# Designing a minibinder against a MerR family regulator

The target is a MerR family transcriptional regulator from Actinomycetes.

Target sequence: MLIGELAERTGTSERLLRHYERAGLLRPERLPNGYRTYADSDAATVRRIRALLAAGLPTRVIRQVLPCTTGAAAVLPCPGVLDALRHQLRELEQRSAELAAAREVLRETIAGAESRDADADQRRNASQQPDI

Starting binder: SPPISSAKFAANPELFNKVMSEMEEKAKIVLKEIGFENEPKFKKKLKESLTKIAEKFGLDLEEDMELLVDFLFEDLKDEFLNQ

A model of the two together, with the target as the first chain:
Amino acid sequence: MLIGELAERTGTSERLLRHYERAGLLRPERLPNGYRTYADSDAATVRRIRALLAAGLPTRVIRQVLPCTTGAAAVLPCPGVLDALRHQLRELEQRSAELAAAREVLRETIAGAESRDADADQRRNASQQPDI
Amino acid sequence: SPPISSAKFAANPELFNKVMSEMEEKAKIVLKEIGFENEPKFKKKLKESLTKIAEKFGLDLEEDMELLVDFLFEDLKDEFLNQ
Repeated sequence: MLIGELAERTGTSERLLRHYERAGLLRPERLPNGYRTYADSDAATVRRIRALLAAGLPTRVIRQVLPCTTGAAAVLPCPGVLDALRHQLRELEQRSAELAAAREVLRETIAGAESRDADADQRRNASQQPDI
Repeated sequence: SPPISSAKFAANPELFNKVMSEMEEKAKIVLKEIGFENEPKFKKKLKESLTKIAEKFGLDLEEDMELLVDFLFEDLKDEFLNQ
């Protein structure tokens, strides 16, 4: 497929796909006319690249991981890359736990405010003119 | 808010296109001022200009800045020589 179809299928842009190529993350073949051509497996690779970038991995780490997990260099993971992946996973797990804690605090705060509003409305409705 | 990292920038096609459009325009201005013949001077000026654009958009591109500078230099050089 040509670059336009790949961009459409993967929810990217031709400019971003060219960036991935120059970063060494994609290696399209060239047709005799110079146009880039991509295999169907490149769409899965683009989705993986975007997911890893969204997880916070820099392009240089992803470049090292992709050969270890693709057919072109299907060998054991590079030693420093595995450590980088483990570090990023721990960072994501820590952030996830912090977000879960923050969400729980926010839920409790909202419930408390709603209870105070309900109590205030109840007192307003039940209040009588104090003569005293 | 914390600046957007290079990884998140490269994961977001809309943001990437918007920022890169501005960076490409700036690279053309640098080309007119300096030309291709002094590559170190061109890349130094381009890096300075791209850093200011990244700051404008709240981006931290330090990790990928040299890659972006190299890409823009080579893209403009190819485009100019093939006119």

All structures and outcomes here come from computational predictions of the complex, not from measurements.

## Helix contacts around the target's R15 and H19

Round 1 changes the starting binder, our first reference, with P to Q at position 13, L to Y at 67 and D to Q at 75. Predicted binding is sharply reduced. In the reference, P13 rests against target T12, L16 and R50, L67 against target H19 and A23, and D75 forms a salt bridge with target R18. The variant has no reliable placement, so its contacts cannot be read.

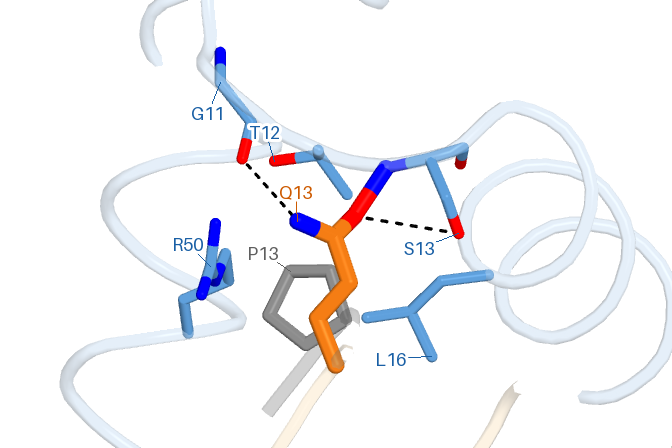
P to Q at binder position 13 near target T12, L16 and R50, with the old side chain gray, the new one orange and target residues blue. The close-ups each come from a single predicted structure, whose polar contacts are dashed; some don't hold up in repeat predictions, and the text doesn't count them.

Round 2 tries E to Y at position 24 and L to A at 67, and badly underperforms in silico. Again no dependable complex emerges. Tyrosine lacks the charge that pairs E24 with target R15, and alanine lacks leucine's reach; either might matter.

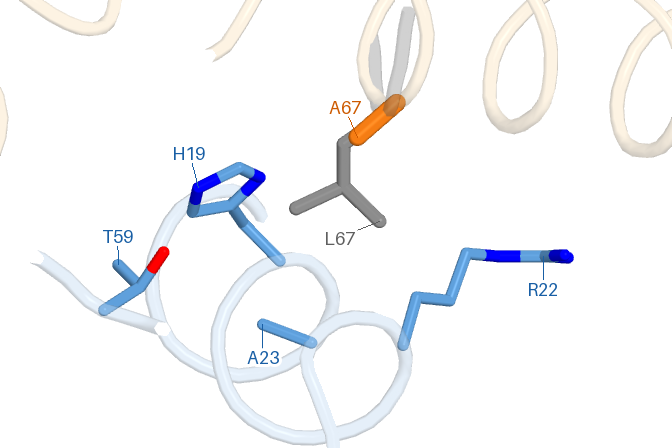
L to A at position 67, overlaid on the reference pose near target H19 and A23.

With A to Q at position 10 and F to E at 16, round 3 greatly reduces predicted binding. The binding mode becomes uncertain. Binder A10 normally touches target L53, while F16 covers target R15, L16 and H19, so polar replacements plausibly spoil a largely nonpolar contact.

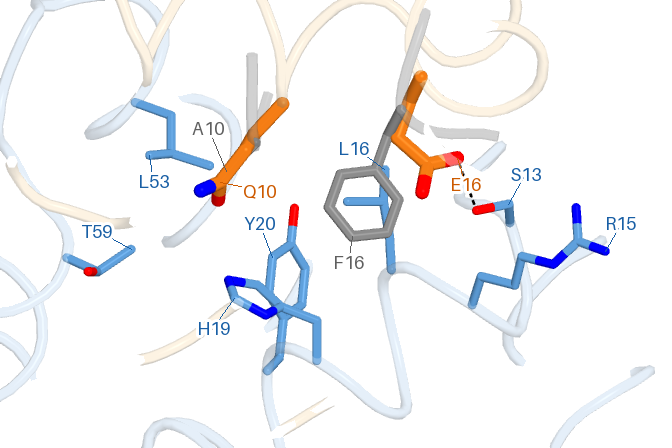
A to Q at position 10 and F to E at 16, with target R15, L16, H19 and L53.

Round 4 pairs S to D at position 21 with F to E at 71, and predicted binding improves. Where S21 only grazes target R15, D21 makes a salt bridge. E71 keeps phenylalanine's packing against target H19 and R22 and adds a hydrogen bond to H19. Acids suit this arginine-rich surface, though neither replacement is tested alone. This becomes the reference.

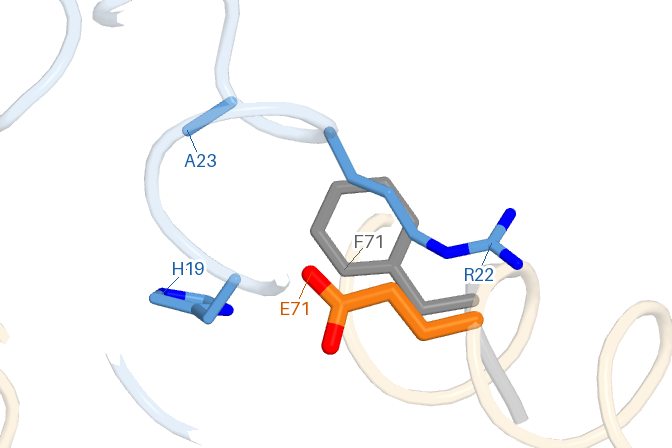
F to E at position 71, beside target H19, R22 and A23.

Round 5 brings A to G at position 11, L to N at 68 and D to E at 75. It underperforms heavily in silico, with no trustworthy pose. In the reference, A11 contacts target L53 and A54, L68 brushes target H19, and D75 pairs with target R22. Glycine could remove packing and loosen the binder's first helix.

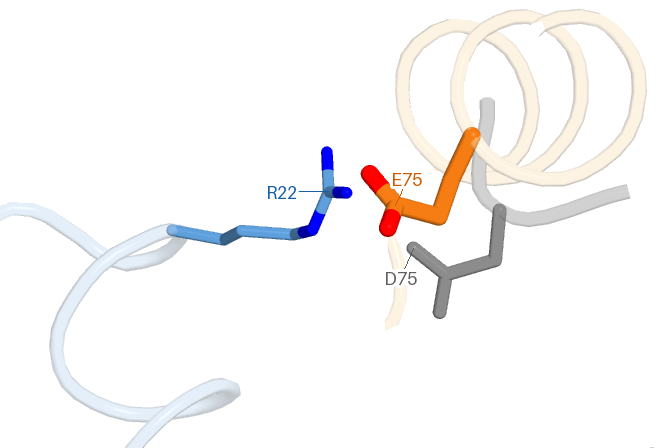
D to E at position 75, overlaid on the reference pose near target R22.

Round 6 makes L to V at position 68, E to D at 74 and D to E at 75, leaving predicted binding essentially unchanged. V68 is as marginal as leucine. E75 gives up the salt bridge to target R22, but D74 forms one, perhaps compensating. Binder N17 also loses a backbone hydrogen bond with target R15. The reference stays.

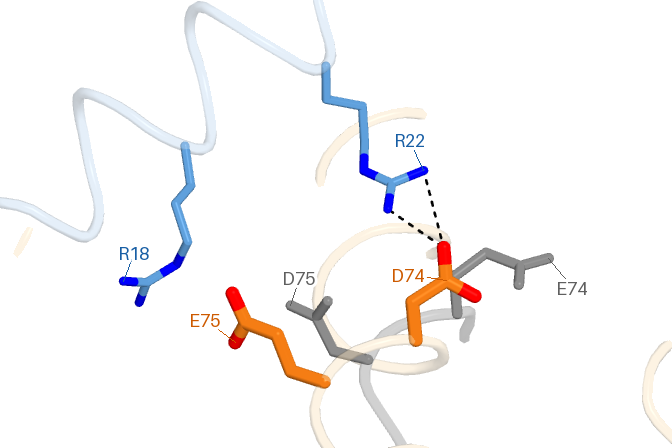
E to D at position 74 and D to E at 75, with target R18 and R22.

## The binder's loop and neighboring helices

In round 7, P to Q at position 13 and E to M at 63 reduce predicted binding. Q13 hydrogen-bonds to target G11 and S13 but abandons proline's packing on target L16 and R50. M63 keeps neither glutamate's contact with target P58 nor its salt bridge to R60. The new hydrogen bonds apparently do not cover these losses.

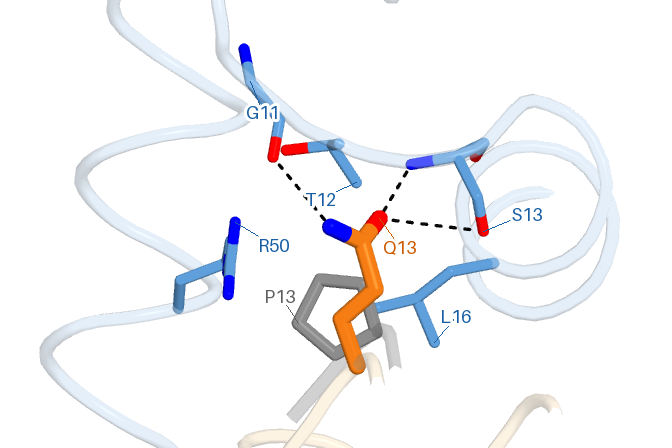
P to Q at position 13, with target G11, T12, S13, L16 and R50.

Round 8 combines A to S at position 7, M to Y at 20 and E to F at 71, and underperforms the reference in silico. S7 adds a hydrogen bond to the backbone of target L57, Y20 lies against target R15 as methionine does, and F71 trades its hydrogen bond with target H19 for packing on R18. These contacts offer no clear explanation.

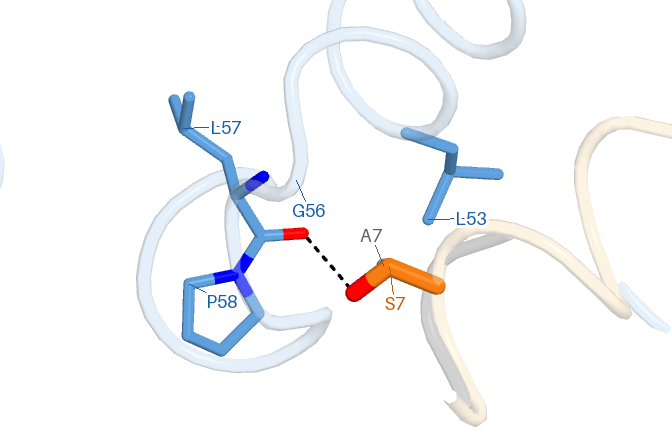
A to S at position 7, near target L53, G56, L57 and P58.

Round 9 tests M to E at position 20 and E to L at 63. Predicted binding is severely reduced, and the binder cannot be placed with confidence. Leucine cannot pair with target R60, and glutamate may substitute poorly for methionine's packing against target R15.

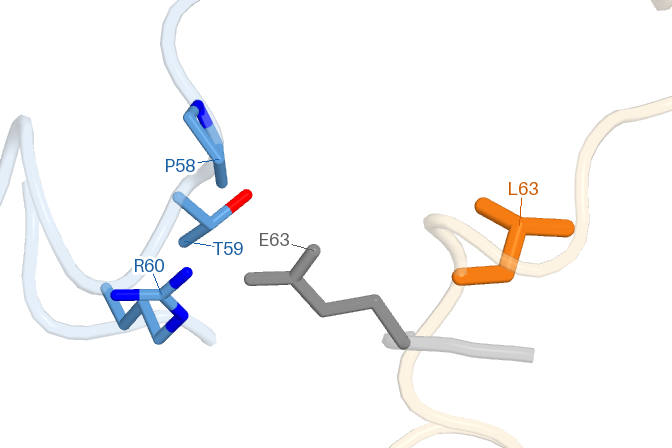
E to L at position 63, overlaid on the reference pose near target P58, T59 and R60.

## Around the target's R15 and L53

Round 10 introduces A to L at position 10, N to D at 17 and E to F at 71, and outperforms the reference in silico. L10 keeps alanine's contact with target L53 and backbone hydrogen bond to Y20, while also reaching H19. D17 retains the hydrogen bond to target S13 and exchanges a backbone hydrogen bond with R15 for a salt bridge. F71 spreads across target R15, R18, H19 and R22.

F71 also appears in round 8, so its value may depend on context, or the other replacements may drive both results. All three are carried into the new reference.

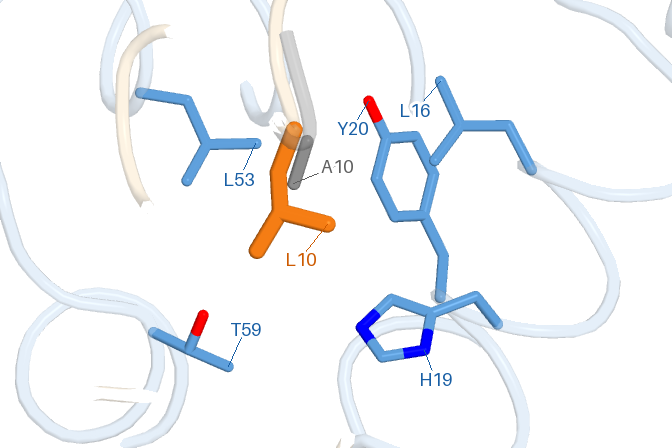
A to L at position 10, among target L16, H19, Y20, L53 and T59.

Round 11 makes D to Q at position 17 and D to W at 21, and predicted binding is drastically reduced. Both aspartates pair with target R15, whereas neither neutral replacement holds a lasting target contact. Lost charge pairing is a likely cause.

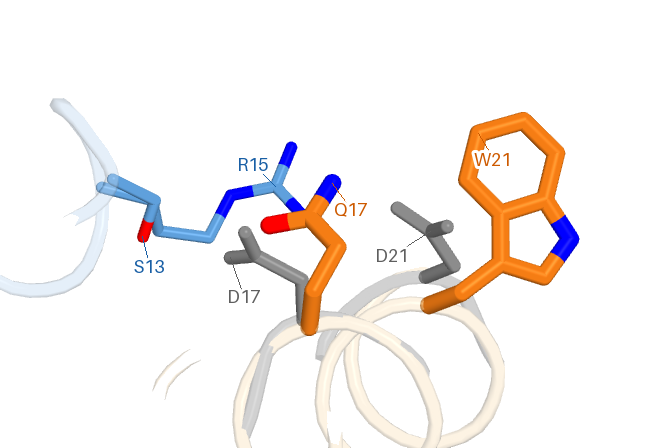
D to Q at position 17 and D to W at 21, with target S13 and R15.

For round 12, A to K at position 7, D to S at 21 and E to Q at 24 reduce predicted binding. K7 extends alanine's packing to target L57 and P58. S21 and Q24 hydrogen-bond to target R15 instead of forming salt bridges, and the bridges from binder D17 and E63 vanish too. Neutral hydrogen bonds seem an incomplete substitute here.

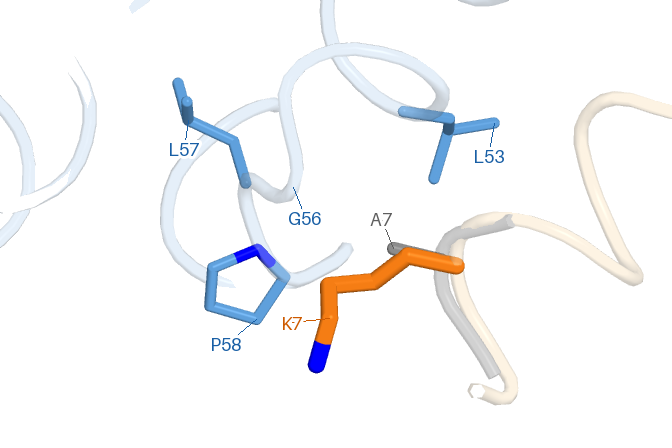
A to K at position 7, near target L53, G56, L57 and P58.

Round 13, with A to V at position 7 and F to M at 71, underperforms by a wide margin in silico. V7 reaches target L57 and P58, but M71 loses the ring's contacts with target R15 and H19. Binder D64 switches from target T59 to H19, and A11 leaves target A54, suggesting that the binder shifts.

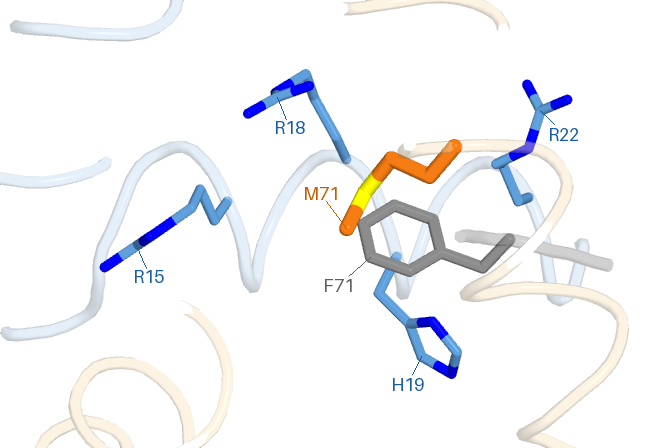
F to M at position 71, with target R15, R18, H19 and R22.

Round 14 uses D to L at position 17 and E to W at 24. Predicted binding is much reduced. L17 makes no persistent contact and W24 only skims target R15, so both salt bridges disappear, along with the hydrogen bond to target S13. Hydrophobic bulk appears a poor trade for these acids.

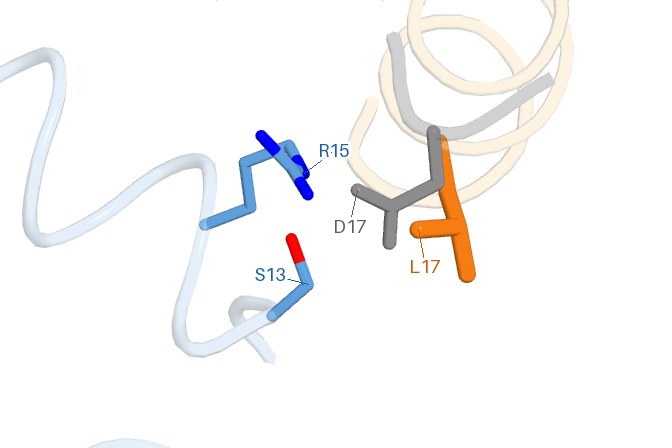
D to L at position 17, beside target S13 and R15.

Round 15 makes L to E at position 10, A to V at 11 and D to R at 64, strongly reducing predicted binding. E10 adds hydrogen bonds to target H19 and T59, but puts a charge beside L53, which may be costly. V11 contacts target R50 in place of A54, and R64 loses aspartate's hydrogen bond to T59. Binder P13, L67 and L68 also shed packing contacts.

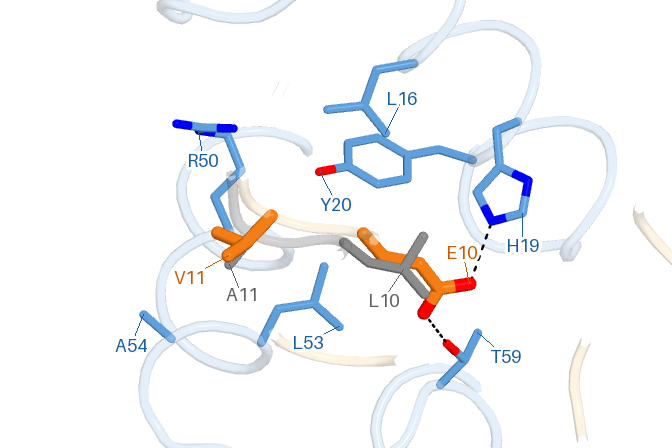
L to E at position 10 and A to V at 11, with target H19, R50, L53, A54 and T59.

In round 16, D to E at position 17, L to E at 67 and E to M at 74 leave predicted binding about level. E17 preserves aspartate's bonds to target S13 and R15. E67 exchanges packing on target A23 and T59 for a salt bridge with R63, and M74 rests on target R22 as glutamate does. The reference is retained.

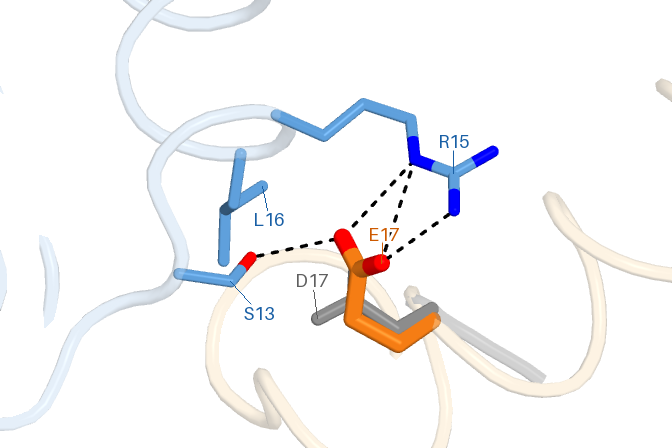
D to E at position 17, with target S13, R15 and L16.

## The whole interface

The best design comes from round 10 and far outperforms the start in silico, with a confidently modelled interface. It carries A to L at position 10, N to D at 17 and S to D at 21; position 71 is back to phenylalanine.

Final binder: SPPISSAKFLANPELFDKVMDEMEEKAKIVLKEIGFENEPKFKKKLKESLTKIAEKFGLDLEEDMELLVDFLFEDLKDEFLNQ

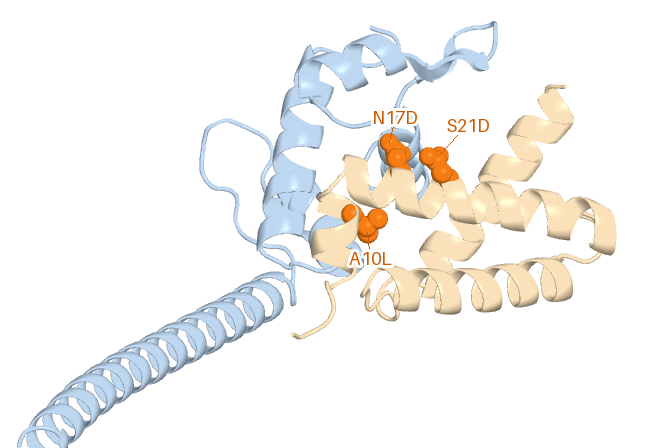
The final complex, with the target pale blue, the binder pale orange and side chains that differ from the start as orange spheres.

Since every round mixes replacements, individual preferences are inferences. The predictions most consistently favor acids at binder positions 17, 21 and 24, surrounding target R15; either D or E appears acceptable at 17. They also favor keeping binder E63 against target R60 and D64 against T59. Binder D75 and D78 pair with target R18 and R22, although this edge tolerates some rearrangement.

For packing, the favored binder has small alanines at 7 and 11 and leucine at 10 around target L53, with P13, F16 and M20 along target T12, R15 and L16. Its F71 lies over target H19 and the nearby arginines, though glutamate is also workable there, as it is at 67.

The predictions argue against replacing the acids facing target R15 or R60 with neutral residues, putting polar side chains at binder positions 10 and 16, or trading snug packing for extra hydrogen bonds.